# Mutating a minibinder against a bacterial aldolase

A protein surface that mixes exposed hydrocarbon with charged and polar groups poses a chemical problem: a binder must cover the oily parts while finding partners for the polar atoms it takes away from water. Here that surface belongs to a putative 4-hydroxy-4-methyl-2-oxoglutarate aldolase from Pseudomonadota, and an 80-residue minibinder meets it mainly with its first helix. All complexes are modeled, and all binding outcomes are predictions drawn from them rather than measurements.

Target sequence: MNLDQYKNLLATDVSDAQGEGFAMDIAIKSLLTPAPRMMGIAFTVKCENRSNTYLHDAIYSAPKGSIIVAETDGADYAVAGGNVCAVAQQNGIAGFVIDGVIRDLGEIRNLNFPVYALGAFPKPGGKSDDGQSQVEITCGGVTVNTGDLIVADEEGVVVVPQADIETVMQKALSKLAEADAQSLAEWREGHEAKIKEILGK

Starting binder: NKLEKILNEASFSLYLLRIDFKIQAAARNGGDSPKAQKMIKELEEVKAEFDPDEFKALSADEQKAYVDERKAKFKAIEAQ

Structure prediction before any mutation:
């Protein structure tokens, strides 16, 4: 009994339903190859003063199935490593989206734990009490709040604001059904006509 | 119709996902406070009303009403 057909939606399907301004910067990329698909409710973290404490706390605080979404204040300190990712996975965290860097890529690949980030850097952050959780952040140029839906795959990361989740996901499912009902020949005919109209041909 | 049922199923599942998130967040972050415990109890009651087998047996119009009723309860709890 499958009530979860919305989980098959791709980042591009969701982006098409939602419009501009919700896809993260291209710099936020999967650190796994092939890029894993993930979908879940955002739990936001803001790392401040080069401290990784709030991301490390989030692996214990975030609900199971959550995606931890982190804003950091620089790409010169890693906010997670192999053990942090291993414990996050054990705790049922679905993955990370980090506007910053991590380390221990070999271990993270072996875990097959989804991480979308700017890349890797060997130096870790400190452990001060600076930072916040469950606050509004900016990640990959997109505003993210705890409760927002995250959809990520090989195309990138899309954010759906909490208030819009139902509407956006239903619209994406409807558009997908319409697309599946249309042959390539039918699509081509409409597309050629549309392009010619735009170009005055 | 078939598409309408798929859309209602998405609403059903998405609201359960959001309810589960809020329950767990309240438990982990609100601790023993009376406000957090009241919210957890009320959300657990709404969650218990979501029955997948009952839901799938409904017509598309009945499914929409089923979800809309429970969304209203969830919204009321959030507003407290």

Each candidate is made from, and compared with, the best design so far. Mutations always refer to the binder.

## L7K/L17Y

On helix 1, L7 lies against target Q170 and L173, and L17 touches target I41. The prediction marks L7K/L17Y as a worse binder.

K7 adds a hydrogen bond to target S174, and Y17 bonds to the backbone of target I41 and G65. However, binder I6, E9 and F12 lose contacts near the target's N-terminus, which may outweigh the gains.

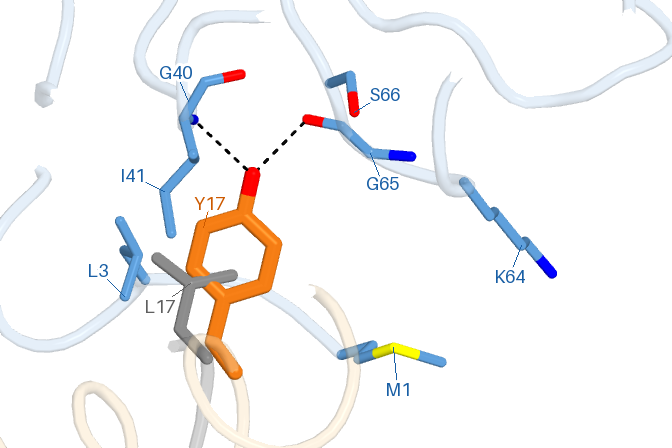
L17Y, old side chain gray and new one orange, with target residues including M1, L3, I41 and G65 in blue. Here and below, any dashes link polar atoms that lie close in one sampled model; the description keeps to bonds found in a majority of the models.

## E9N/F21L/P52E

E9 touches target L3, which P52 grazes from helix 3, while F21 covers target I41, P63, S66 and T146. This variant is predicted to bind far less strongly.

No reliable pose emerges. Leucine may be too small to replace the ring, though the other mutations could also be responsible.

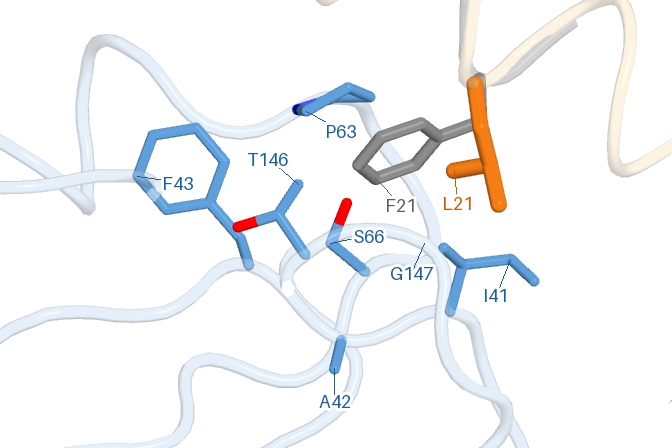
F21L overlaid on the earlier pose, near target I41, P63 and T146.

## L3M/L7V/S11D

Binder L3 skims target L173, L7 rests on it, and S11 hydrogen-bonds to target E166 and Q170. Under these mutations, computed affinity moves sharply downward.

The new contacts are uncertain, but aspartate beside target E166 would plausibly bring charge repulsion.

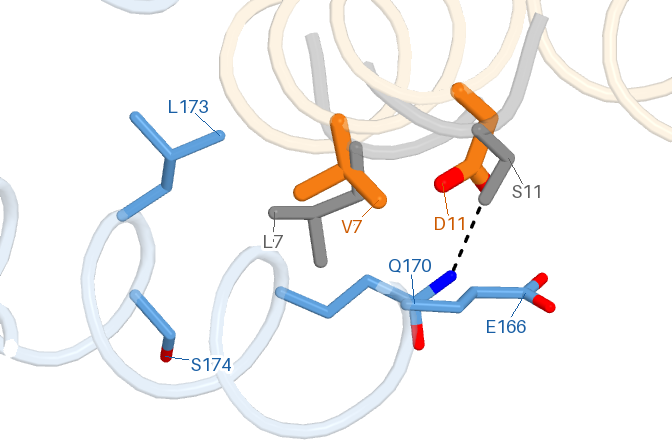
L7V/S11D with target E166, Q170, L173 and S174.

## L17Y/A25L

L17 meets target I41, and A25, farther along helix 1, hardly reaches target P63. The predicted annotation is strongly affinity-reducing.

Both side chains grow, but without a dependable pose, contacts cannot explain the loss.

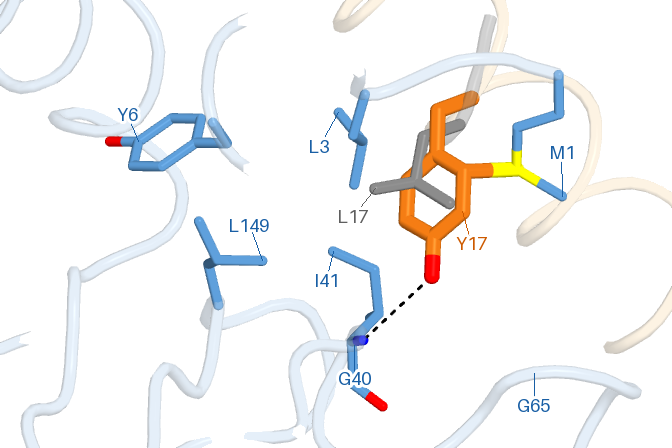
L17Y with target M1, L3, Y6 and I41.

## F12M/R18S/D53E

F12 touches target L3, R18 leans on target Q162, and D53 on helix 3 brushes target M1. This variant's modeled affinity appears much lower than that of the best design so far.

Its placement is unresolved. Trimming two large side chains may remove useful packing.

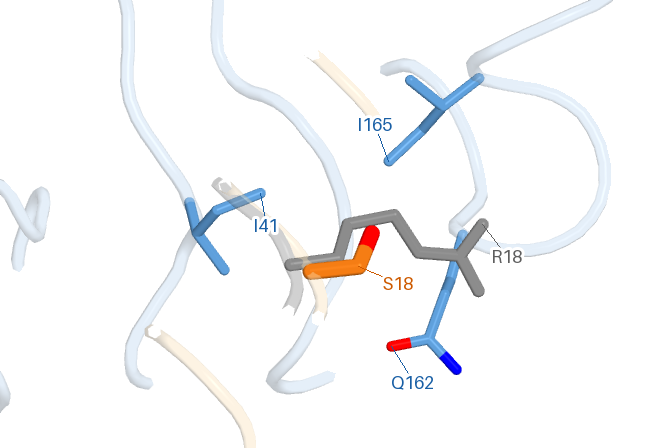
R18S overlaid on the earlier pose, near target I41, Q162 and I165.

## F21M/K56P

F21 spans the patch around target I41 and P63, while K56 contacts target L3. F21M/K56P is predicted to make a far worse binder.

The model settles on no clear arrangement. Methionine lacks a flat ring, and proline may disrupt helix 3, so either could contribute.

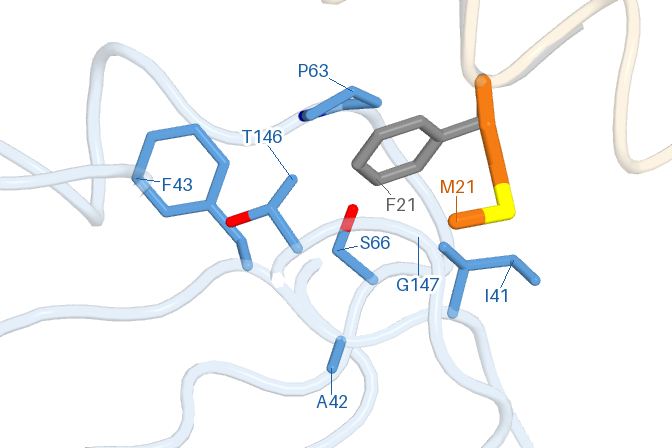
F21M overlaid on the earlier pose, near target I41, P63 and T146.

## L14V/L17F

Midway along helix 1, L14 nestles among target Y6, I165 and M169, with L17 nearby on target I41. The variant is expected to bind much less strongly.

V14 retains only target I165, while F17 reaches target L3 as well as I41. The shorter valine may leave a hydrophobic patch underfilled.

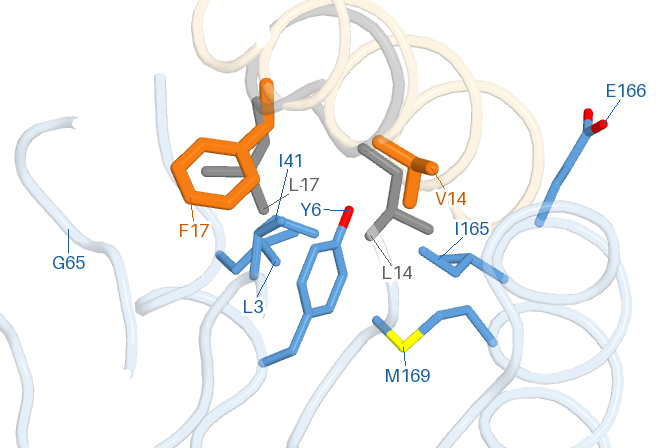
L14V/L17F with target L3, Y6, I41, I165 and M169.

## L7F/R18E

L7 contacts target Q170 and L173, and R18 contacts target Q162. Under L7F/R18E, predicted affinity falls steeply.

There is no trustworthy pose to inspect. Phenylalanine might crowd the target helix, or glutamate might sit poorly in the region of acidic target E166.

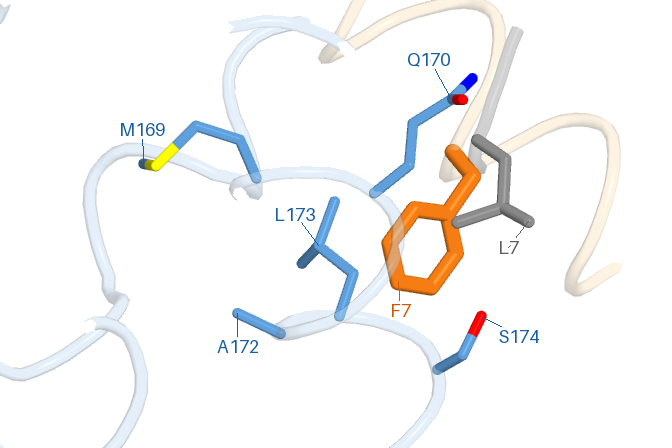
L7F overlaid on the earlier pose, near target M169, Q170 and L173.

## L14Q/K71R

L14 lies against target Y6, I165 and M169, and K71 on helix 4 forms a salt bridge with target E166. The computed annotation is strongly affinity-reducing.

The binding geometry is unclear. Arginine preserves the charge, so the likelier cost is placing a polar amide among hydrophobic neighbors.

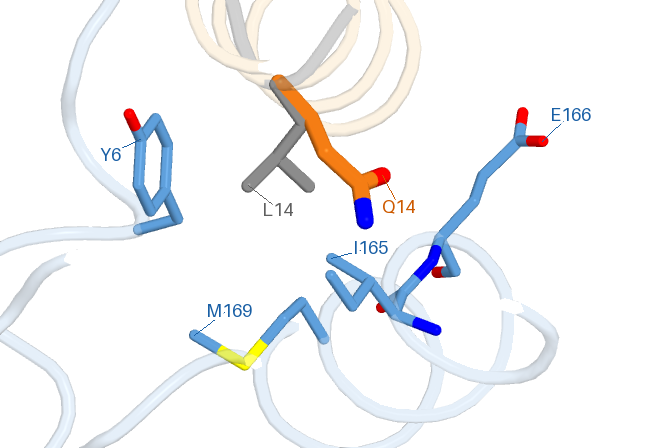
L14Q overlaid on the earlier pose, near target Y6, I165 and M169.

## E9A/A25R

E9 rests against target L3, and A25 only grazes target P63. Relative to the best design so far, predicted affinity seems far lower.

New contacts cannot be assigned. Lost packing at position 9 or a charge beside the target's nonpolar proline could be responsible.

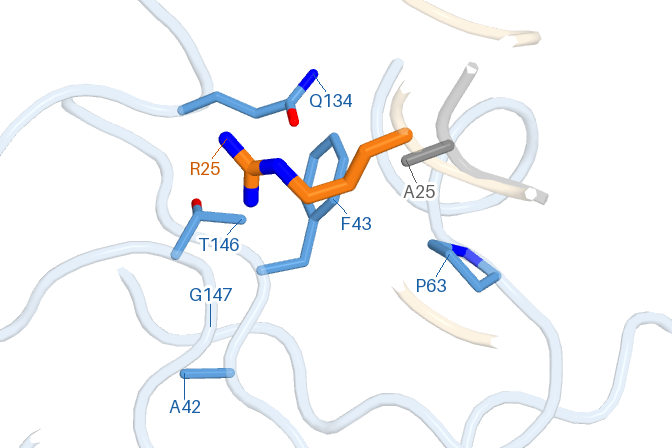
A25R overlaid on the earlier pose, near target F43, P63 and Q134.

## E9R/A10V/F12Q

E9 and F12 touch target L3, while A10 sits against target Y6. The calculation labels this a much worse binder.

No convincing pose is found. Branched valine may fit the helix or interface less well than alanine, but its effect is not isolated. The starting design remains the best so far.

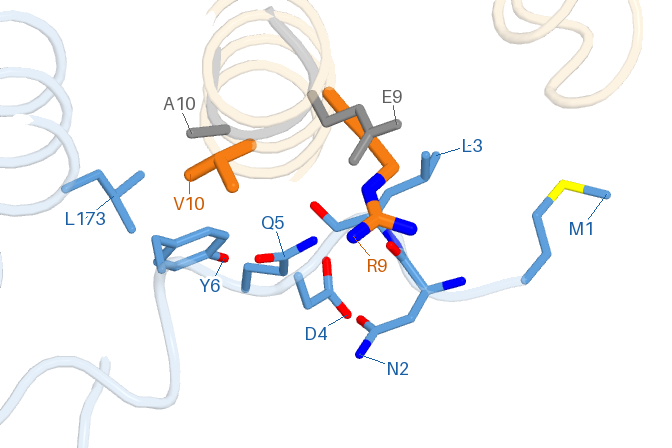
E9R/A10V overlaid on the earlier pose, near target L3, Q5 and Y6.

## R18Q/K71N

R18 lies along target Q162, and K71 pairs with the charge of target E166. The R18Q/K71N variant is predicted to bind more strongly, and both mutations carry forward.

Q18 now contacts target I165, and N71 hydrogen-bonds to target E166. Binder F50 also reaches target L3, and binder E78 bonds to target Q162. Neutral glutamine may settle more comfortably against the nonpolar isoleucine, although neither mutation can take the credit alone.

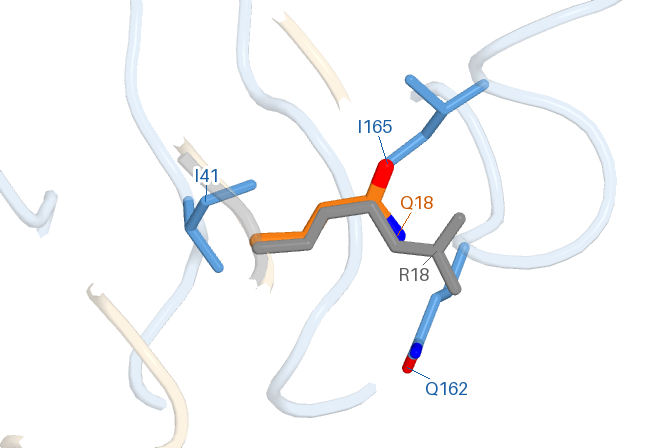
R18Q with target I41, Q162 and I165.

## L17Y/R28K/N71K

L17 touches target I41, R28 meets target S61 and A62, and N71 bonds to target E166. Under these mutations, computed affinity moves upward, and all three are kept.

The pose shifts. Y17 spreads across target M1, N2, L3 and I41 and bonds to the target's G65 backbone. K28 preserves a hydrogen bond to the target's A62 backbone, and K71 restores the salt bridge. L17Y also appears in two losing candidates, so its value may depend on the accompanying residues.

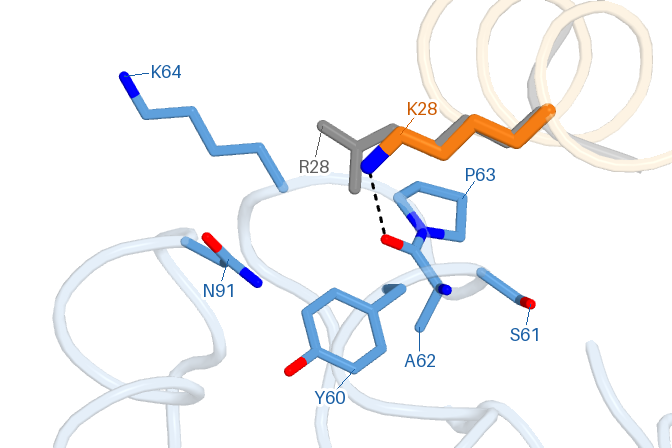
R28K with target S61, A62 and P63.

## D20W/A25L

On helix 1, D20 contacts target M1, while A25 scarcely reaches target P63 and Q134. The predicted annotation is affinity-enhancing, making this the best design so far.

W20 lies against target M1 and K64, and L25 against target F43, P63 and Q134. The added nonpolar coverage probably outweighs losses such as the bond from Y17 to target G65. A25L fares badly in the earlier L17Y/A25L candidate, so W20 or the changed background may matter.

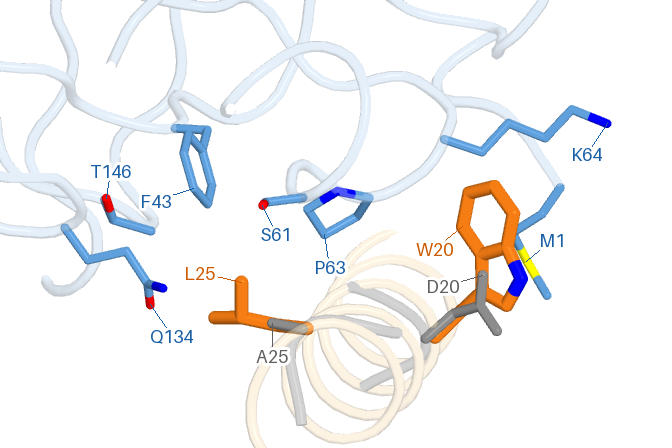
D20W/A25L with target M1, F43, P63, K64 and Q134.

## Y15A/F21Y

Y15 touches and hydrogen-bonds to target E166, and F21 covers target I41, P63 and T146. Modeled affinity appears far lower than for the best design so far.

The binder shifts, A15 makes no lasting contact, and Y21 misses target T146. Losing the tyrosine at 15 or accommodating a hydroxyl at 21 could explain the drop.

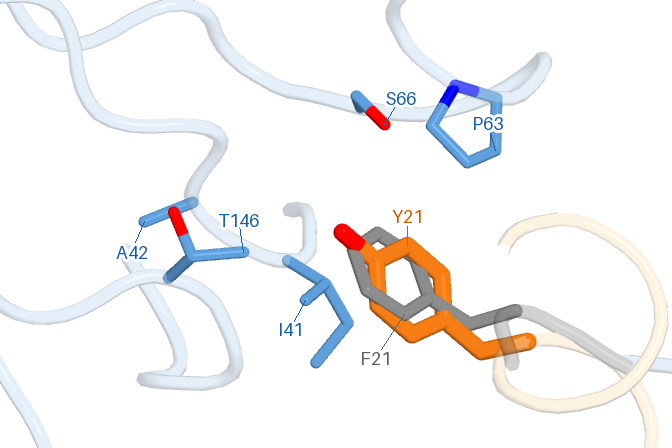
F21Y with target I41, P63 and T146.

## A10Q/L25Q/E78T

A10 sits against target Q5, L25 covers target F43, P63 and Q134, and E78 on helix 4 bonds to target Q162. The prediction marks this as a far worse binder.

Its pose is uncertain. Glutamine may be too large at 10 or too polar at 25, and threonine may be too short to keep the bond.

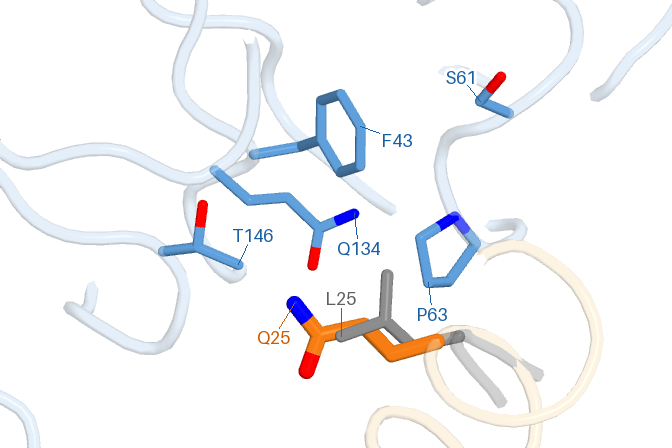
L25Q overlaid on the earlier pose, near target F43, P63 and Q134.

## L17Y/R18Q/D20W/A25L/R28K

The best design overall is the D20W/A25L candidate, which carries these five net mutations, with position 71 back to lysine. It is predicted to bind far better than the start, and its interface is modeled with confidence.

Final binder: NKLEKILNEASFSLYLYQIWFKIQLAAKNGGDSPKAQKMIKELEEVKAEFDPDEFKALSADEQKAYVDERKAKFKAIEAQ

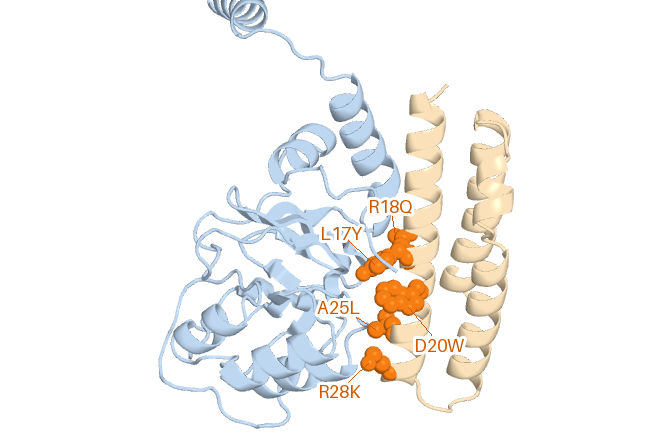
The final complex, target pale blue and binder pale orange, with side chains that differ from the start as orange spheres.

## What this target wants from a binder

The predictions favor a long helix with a hydrophobic face. Binder L7 and L14 meet the target helix bearing I165 and L173, F21 and L25 cover the patch around target I41, F43 and P63, and aromatic Y17 and W20 reach the target's N-terminus.

They also favor polar partners alongside that face: binder S11, Y15 and K71 for target E166, binder E78 for target Q162, and binder Q24 and N29 for the backbone of target K64 and S61. Neutral glutamine at 18, lysine at 28 and a small residue at 10 complete the preferred design.

The predictions disfavor shrinking L14 or making it polar, replacing F21, putting an acid at 11 or 18, placing a polar side chain at 25, and introducing proline at 56. Because every candidate combines mutations, each of these preferences is an inference, best judged together with the surrounding residues.